Shaping a minibinder against a chemoreceptor zinc-binding domain

The target is a chemoreceptor zinc-binding domain-containing protein from Desulfobulbaceae, possibly represented here by a single domain. The site is a mostly helical surface, with a hydrophobic patch bordered by polar and charged side chains.

Target sequence: MDVTHIQVAIIGHLQWKSKLSDFFYGVDTLSVSQVPDHAGCDFGKWLYSSGLQEFSGYSEMKSVEALHKTFHEKIKHLVQMPEEKRKSPEGKQALEDFKIDCDTFVNLLETVQAKAERKSI

Starting binder, 67 residues: SEEGKRRPRRSVRQYRRESRRRNAAAGTEGSPQARSQEAVARRVERLIDRDPSAALPIESALLKALQ

Predicted starting complex, target first:
């Protein structure tokens, strides 16, 4: 089982935690036009072209698909948040909630990766 | 070998250096964000150590965050 797309996805999606933190704290700019839809990112393109079929034996993939879509929706919500809201306690809590959701998604990907690697042996 | 001792690649060193520079500028050294970045760097090292043939796409994913 080739897990490279999953490995790349783990690394790529983890980056959003620091990207959004930098945006919230004024270190860098970020606009909604820079956020792909869930089907338009590299992982999403693979997932809907072949990934769901290749990994259909792993029941976790339904949750992977759903969490990935929600992940991109939350990024867009955070990026579109007005500056005053981003600086508020509520905005900072939303950022922290996103980081937890990111870890949940990545942990699920790691679970699928580990299962697929065991079958490849 | 040295019990899976990490071999820092140029890409991982670049990522760590730039992440630390940005965190210093933002006053977020030692923050959860900084710890997350370091955890990503360590994860990339482990992935490449286990499968060197996947290094290029993994390194590309890592450095894409600096853009």
């Amino acid at each position: 089982m080739d897990v490279t797309h999953i490995q790349v996805a783990i690394i790529g999606h983890l980056q959003w935690k620091s990207k959004l933190s930098d945006f919230f704290y004024g270190v860098d700019t970020l606009s909604v036009s820079q956020v792909p839809d869930h089907a338009g990112c590299d992982f999403g393109k693979w997932l809907y072209s072949s990934g769901l079929q290749e990994f259909s034996g792993y029941s976790e993939m339904k949750s992977v698909e759903a969490l990935h879509k929600t992940f991109h929706e939350k990024i867009k919500h955070l990026v579109q948040m007005p500056e005053e809201k981003r600086k508020s306690p509520e905005g900072k809590q939303a950022l922290e909630d996103f980081k937890i959701d990111c870890d949940t998604f990545v942990n699920l990907l790691e679970t699928v990766q580990a299962k697929a690697e065991r079958k490849s042996i | 070998s040295e019990e899976g001792k990490r071999r820092p690649r140029r890409s991982v060193r670049q990522y760590r250096r730039e992440s630390r520079r940005r965190n210093a500028a933002a006053g977020t050294e030692g923050s959860p964000q900084a710890r997350s970045q370091e955890a990503v760097a360590r994860r990339v090292e482990r992935l490449i150590d286990r499968d060197p043939s996947a290094a290029l796409p993994i390194e590309s994913a890592l450095l894409k965050a600096l853009q």

However plausible they look, all the structures and binding effects described here are predictions, not measurements. Each mutant is built from the best design so far and compared with it. Residues belong to the binder unless marked as the target's.

The first mutant combines p.Ser36Glu in helix 2 with p.Pro57Asp and p.Glu59Leu in helix 3. Ser36 grazes target Lys17, Pro57 grazes target Thr4 and Val8, and Glu59 has no lasting contact. The modelled interface deteriorates sharply, leaving no reliable binding arrangement. A charge near the target's hydrophobic Val8 may be costly, but the three effects cannot be separated.

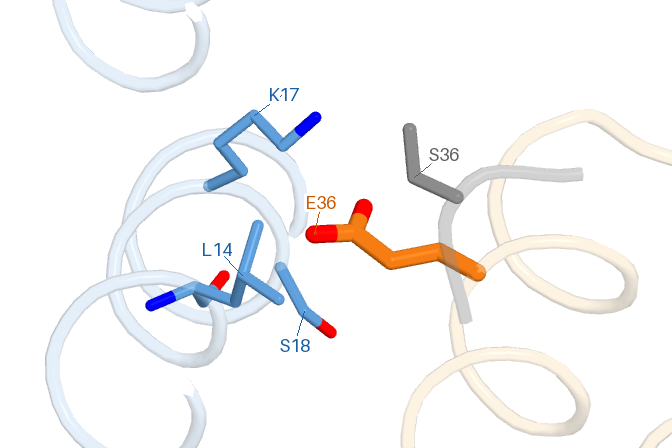
The p.Ser36Glu site, with the old side chain gray, the new one orange, and target Leu14, Lys17 and Ser18 blue. Each close-up shows one of several predicted models, with close polar atoms joined by dashes; some don't hold up in repeat predictions, and the text doesn't count them.

In helix 2, p.Val44Ser replaces a valine resting on target Ile11. The modelled interface deteriorates, and the binder's placement becomes uncertain. Small, polar serine is probably a poor cover for isoleucine.

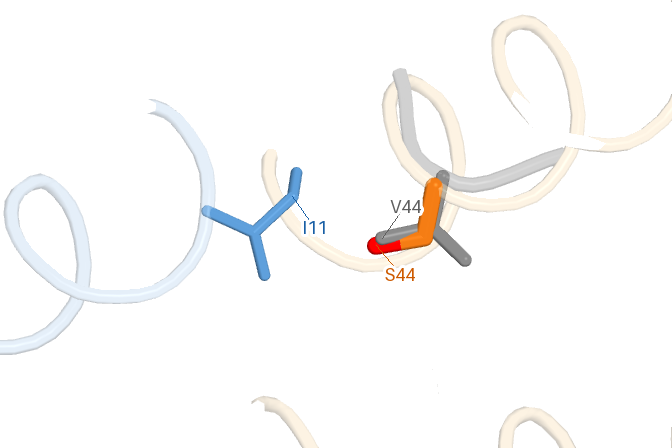
The p.Val44Ser site beside target Ile11.

Next come p.Gln33Asn and p.Ser36Asp in helix 2, with p.Ala61Ile in helix 3. Gln33 touches and hydrogen-bonds to target Ser21, Ser36 brushes target Lys17, and Ala61 sits on target Ile11. The modelled interface improves greatly, and all three are carried forward.

Asn33 hydrogen-bonds to target Ser18 and Asp22 while staying against target Ser21. Asp36 forms salt bridges with target Lys17 and Lys99. Ile61 spreads over target Val8, Ile11 and Gly12, where glycine's lack of a side chain plausibly leaves room for it. Both polar pairing and fuller packing may contribute.

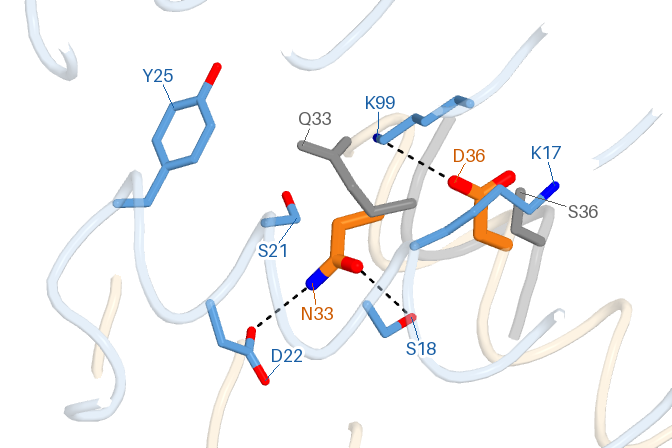
The p.Gln33Asn and p.Ser36Asp sites with target Lys17, Ser18, Ser21, Asp22 and Lys99.

The reversion p.Asn33Gln lengthens the side chain bonded to target Ser18 and Asp22. A steep deterioration of the modelled interface follows, with no dependable placement. Asparagine therefore matters in this design, probably because an extra methylene misaligns the amide.

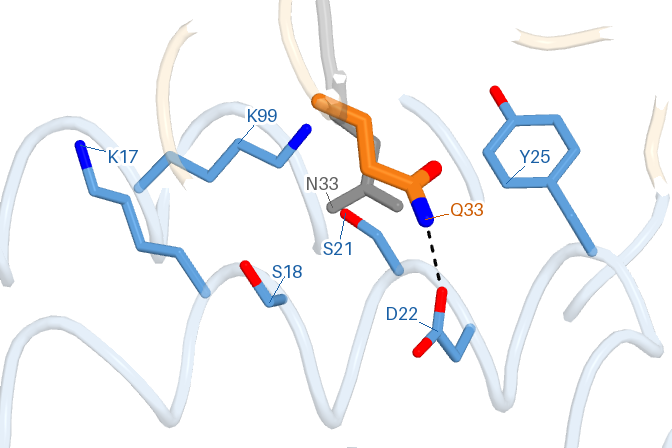
The p.Asn33Gln site with target Ser18, Ser21 and Asp22.

In helix 3, p.Ala65Leu enlarges a residue lying against target Gln15. The modelled interface deteriorates badly, and no convincing complex emerges. There may be room here for little more than a methyl group.

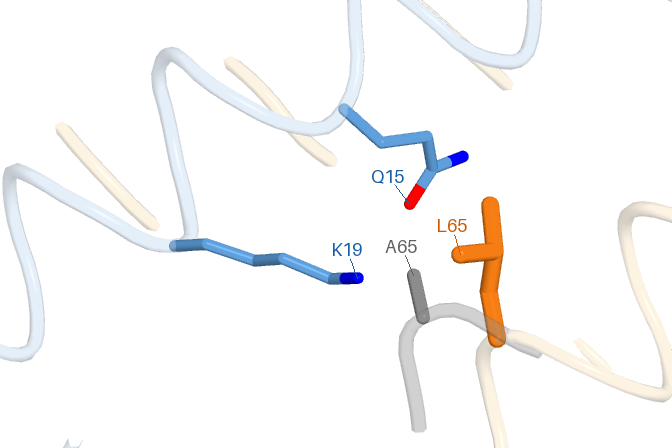
The p.Ala65Leu site near target Gln15 and Lys19.

Another mutant changes each helix, through p.Arg22Phe, p.Gln37Arg and p.Leu62Phe. Arg22 forms salt bridges with target Asp22 and Asp28, Gln37 touches target Ser18, and Leu62 has a backbone hydrogen bond with target Gln15. Together they make the modelled interface deteriorate markedly.

Phe22 lies against target Asp22 and Val27, Arg37 pairs with that aspartate, and Phe62 adds contact with target Ile11. Meanwhile Asn33 loses its hold on target Ser18, so disruption of the polar network may outweigh the gains.

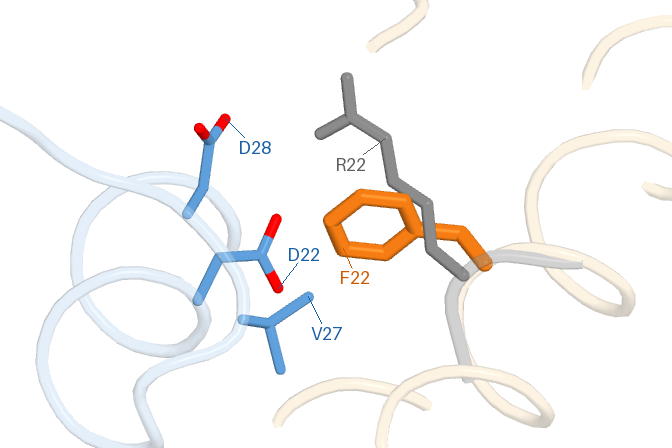
The p.Arg22Phe site with target Asp22, Val27 and Asp28.

On its own, p.Arg22His replaces the helix 1 arginine paired with target Asp22 and Asp28. The modelled interface deteriorates. Histidine hydrogen-bonds to target Asp22 and touches target Val27 but, being mostly neutral, probably suits this acidic edge less well.

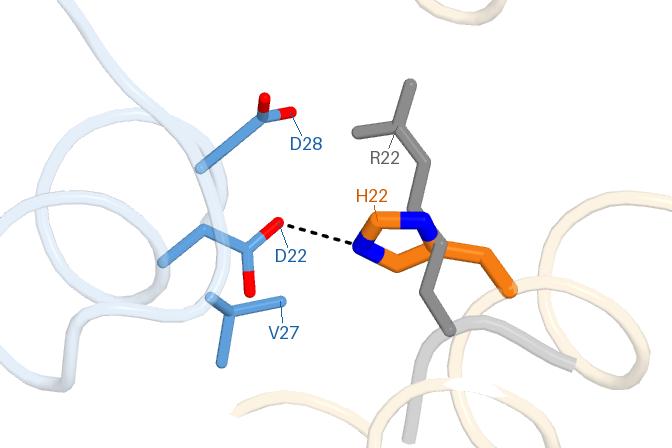
The p.Arg22His site with target Asp22, Val27 and Asp28.

The same p.Arg22His then joins p.Gln37Thr and p.Pro57Ser, which alter residues touching target Ser18 and Val8, respectively. This time the modelled interface deteriorates severely, and the binder has no trustworthy position. Reduced packing may compound the loss of arginine's salt bridges.

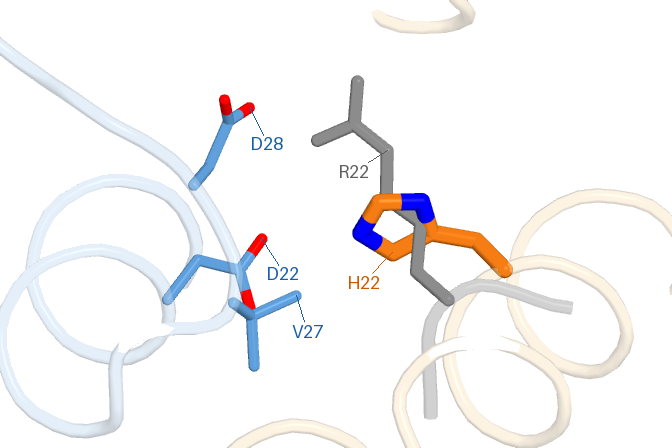
The triple mutant's p.Arg22His site with target Asp22, Val27 and Asp28.

The mutations p.Arg43Glu, p.Leu47Ala and p.Ile61Pro all change residues touching target Ile11. In helix 2, Arg43 also meets target Leu14 and Glu110, and Leu47 meets target Gln7. The modelled interface deteriorates heavily, with no clear docking. Charge repulsion, lost hydrophobic cover and a proline-distorted helix are all possible causes.

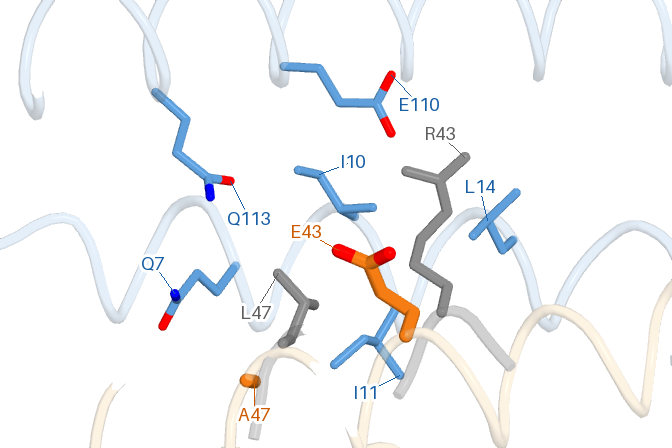
The p.Arg43Glu and p.Leu47Ala sites with target Gln7, Ile11, Leu14 and Glu110.

With p.Arg43Leu, a hydrophobic residue replaces the arginine that lies across target Ile11 and Leu14 and pairs with target Glu110. The modelled interface improves, and the mutation is kept. Leu43 retains only the contact with target Ile11, while Arg22 loses its bridge to target Asp22 and Pro57 leaves target Val8. Contacts alone do not explain the gain, though leucine may better suit the nonpolar surroundings.

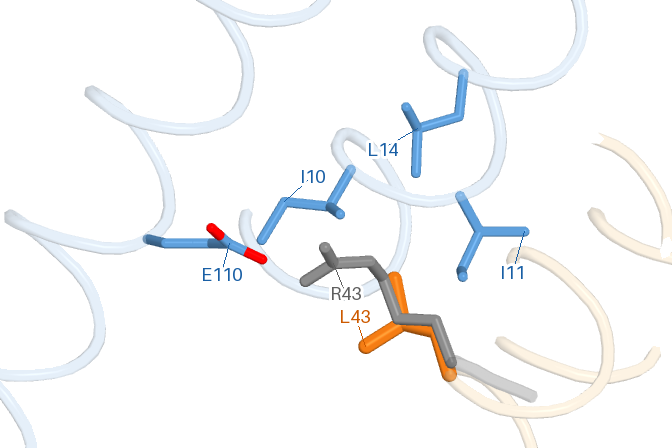
The p.Arg43Leu site with target Ile10, Ile11, Leu14 and Glu110.

Next, p.Asp36Thr, p.Ile61Met and p.Leu62His arrive together. Asp36 pairs with target Lys17, Ile61 covers target Val8, Ile11 and Gly12, and Leu62 has its backbone bond with target Gln15. The modelled interface deteriorates substantially. His62 hydrogen-bonds to that glutamine, but Thr36 merely touches the lysine and Met61 misses target Ile11. Either loss could matter.

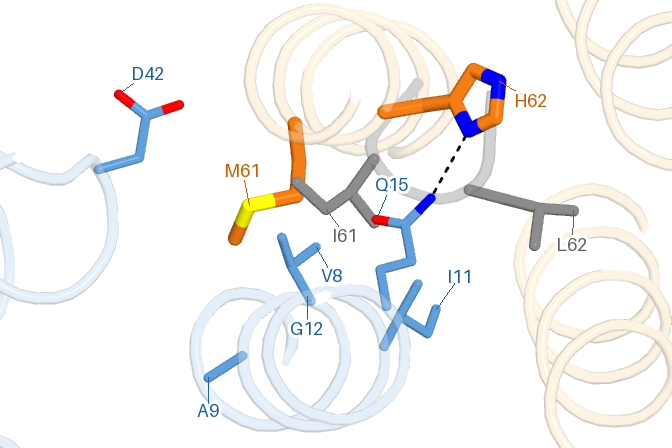
The p.Ile61Met and p.Leu62His sites with target Val8, Ile11, Gly12 and Gln15.

In helix 3, p.Ala54Leu enlarges an alanine that just reaches target Thr4 and Gln7. The result is a large deterioration of the modelled interface. Leucine packs against both, while Pro57 loses contact with the threonine, suggesting that the added bulk disturbs how the helix sits.

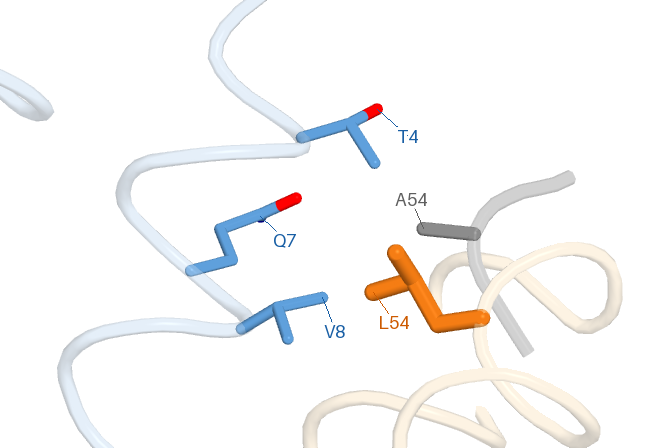
The p.Ala54Leu site with target Thr4, Gln7 and Val8.

The mutation p.Ala39Glu adds a charge at a helix 2 position with no persistent target contact. The modelled interface deteriorates sharply. Glu39 forms a salt bridge with target Lys17 but also approaches target Asp103, whose repulsion probably costs more than the bridge returns.

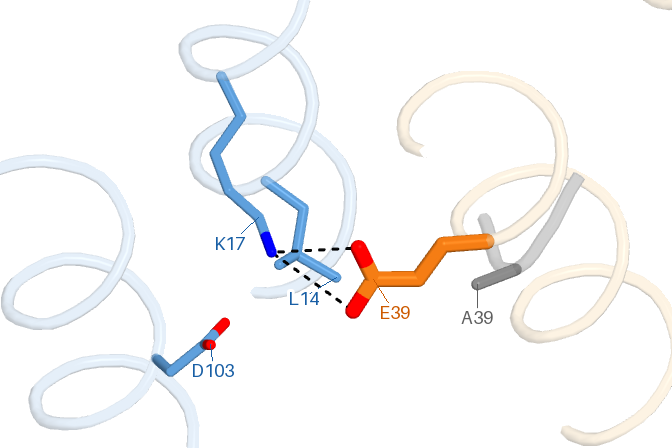
The p.Ala39Glu site with target Leu14, Lys17 and Asp103.

Tried alone, p.Ile61Pro removes the side chain covering target Val8, Ile11 and Gly12. Here the modelled interface deteriorates severely. Proline makes no stable contact, and the binder shifts, losing packing at Ala26, Asn33 and Gln37. Lost bulk and a strained helix are both likely contributors.

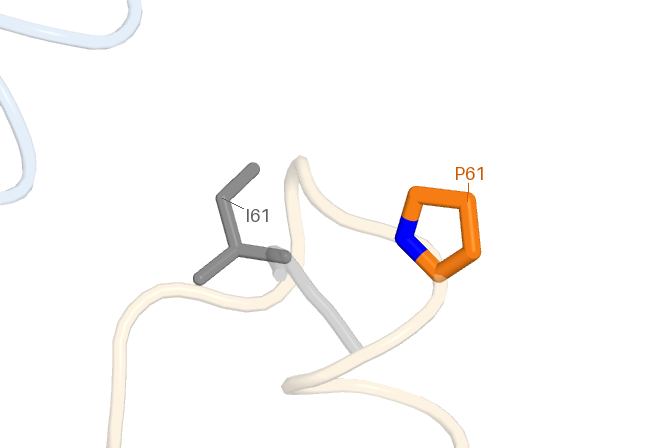
The p.Ile61Pro site, with the old binder overlaid on the new pose and no target residue near enough to draw.

Now p.Asn33Gln is tried with Leu43 present, again replacing the partner of target Ser18, Ser21 and Asp22. The modelled interface deteriorates greatly, without a credible docked position. The shorter amide again seems to fit better.

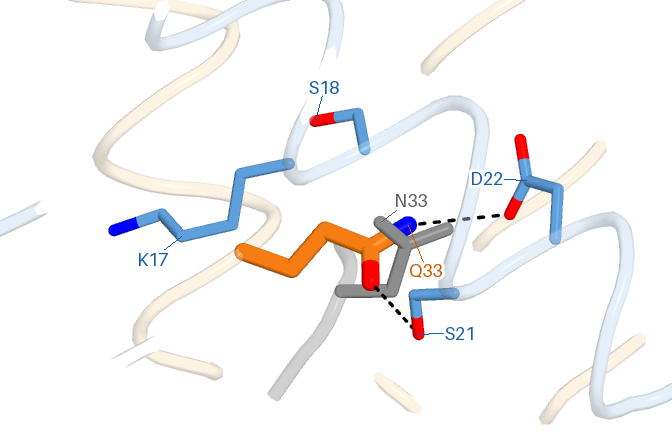
The p.Asn33Gln site with target Lys17, Ser18, Ser21 and Asp22.

With p.Pro57Thr, helix 3 gives up a proline resting on target Thr4. The modelled interface deteriorates markedly. Thr57 finds no lasting partner and Ile61 loses target Gly12, so the rigid ring may help seat this helix.

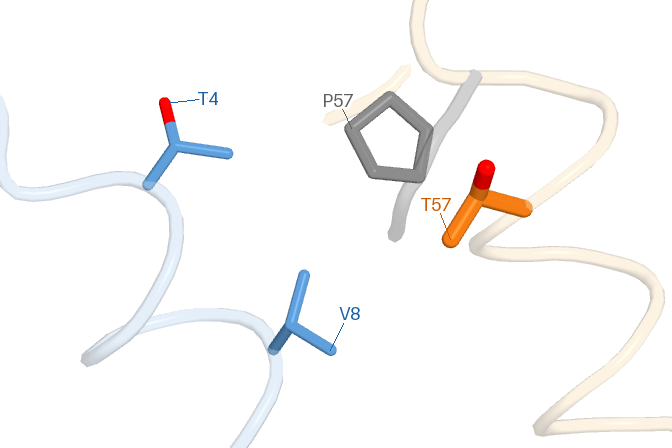
The p.Pro57Thr site with target Thr4 and Val8.

The mutation p.Leu62Ala trims the residue that has a backbone hydrogen bond with target Gln15. The modelled interface deteriorates drastically, and the binder cannot be placed reliably. That bond alone does not explain this; leucine's side chain may support local packing.

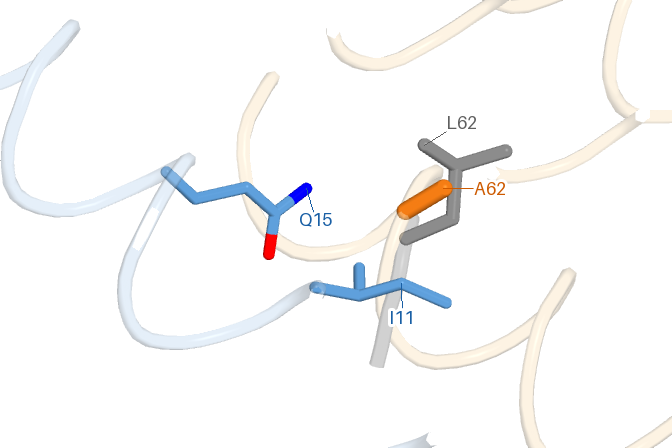
The p.Leu62Ala site with target Ile11 and Gln15.

At the same position, p.Leu62Tyr introduces an aromatic ring. Again the modelled interface deteriorates steeply, although tyrosine keeps the backbone bond and packs against target Ile11 and Gln15. The contacts offer no clear cause, but the position seems to prefer leucine's size and shape.

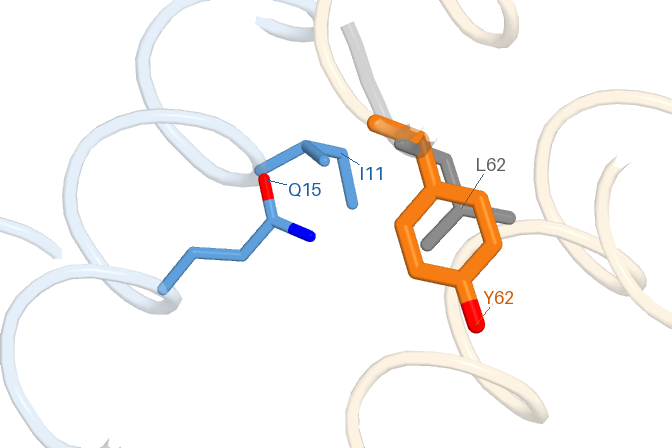
The p.Leu62Tyr site with target Ile11 and Gln15.

In the loop between helices 2 and 3, p.Asp51Asn neutralizes a residue that skims target Gln7. The modelled interface improves, and the mutation stays. Asn51 hydrogen-bonds to target Thr4 and Gln7, perhaps because its amide can donate hydrogen bonds as well as accept them. Val40 gains packing against target Ile11 and Ala54 against target Thr4, while Pro57 moves from that threonine to target Val8.

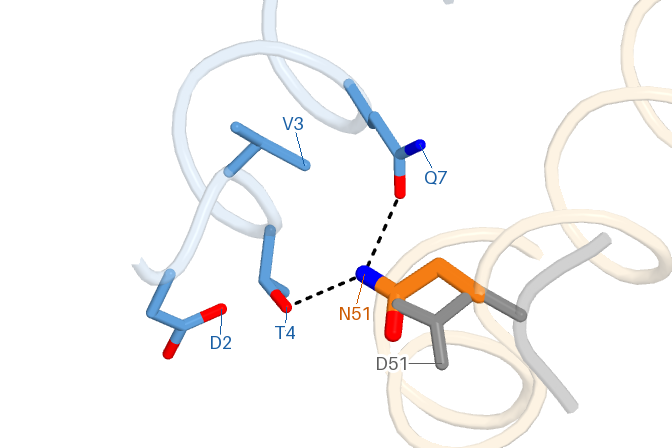
The p.Asp51Asn site with target Asp2, Val3, Thr4 and Gln7.

The best design overall carries p.Gln33Asn, p.Ser36Asp, p.Arg43Leu, p.Asp51Asn and p.Ala61Ile. Its modelled interface is confidently predicted and greatly improved over the start.

Final sequence: SEEGKRRPRRSVRQYRRESRRRNAAAGTEGSPNARDQEAVARLVERLIDRNPSAALPIESILLKALQ

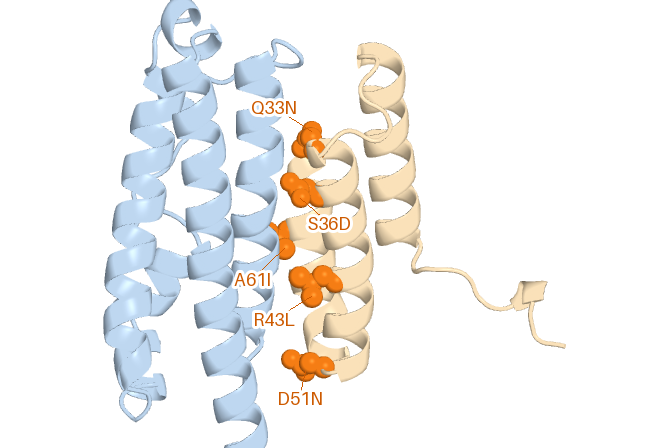
The final complex, with the target pale blue, the binder pale orange and the mutated side chains as orange spheres.

The predictions favor aliphatic cover around target Ile11, supplied by Val40, Leu43, Val44, Leu47, Ile61 and Leu62, with Pro57 against target Val8. Around that core they favor short polar side chains: Asn33 for target Ser18 and Asp22, Asp36 for target Lys17, and Asn51 for target Thr4 and Gln7. Arg50 adds a salt bridge to target Glu117.

They also favor keeping arginine at binder position 22 and small alanines at 54 and 65. They disfavor a longer amide at 33, an acid at 39, serine at 44, threonine at 57, proline at 61, and a tiny or aromatic residue at 62. On this surface, a good predicted fit appears to count for more than added contacts.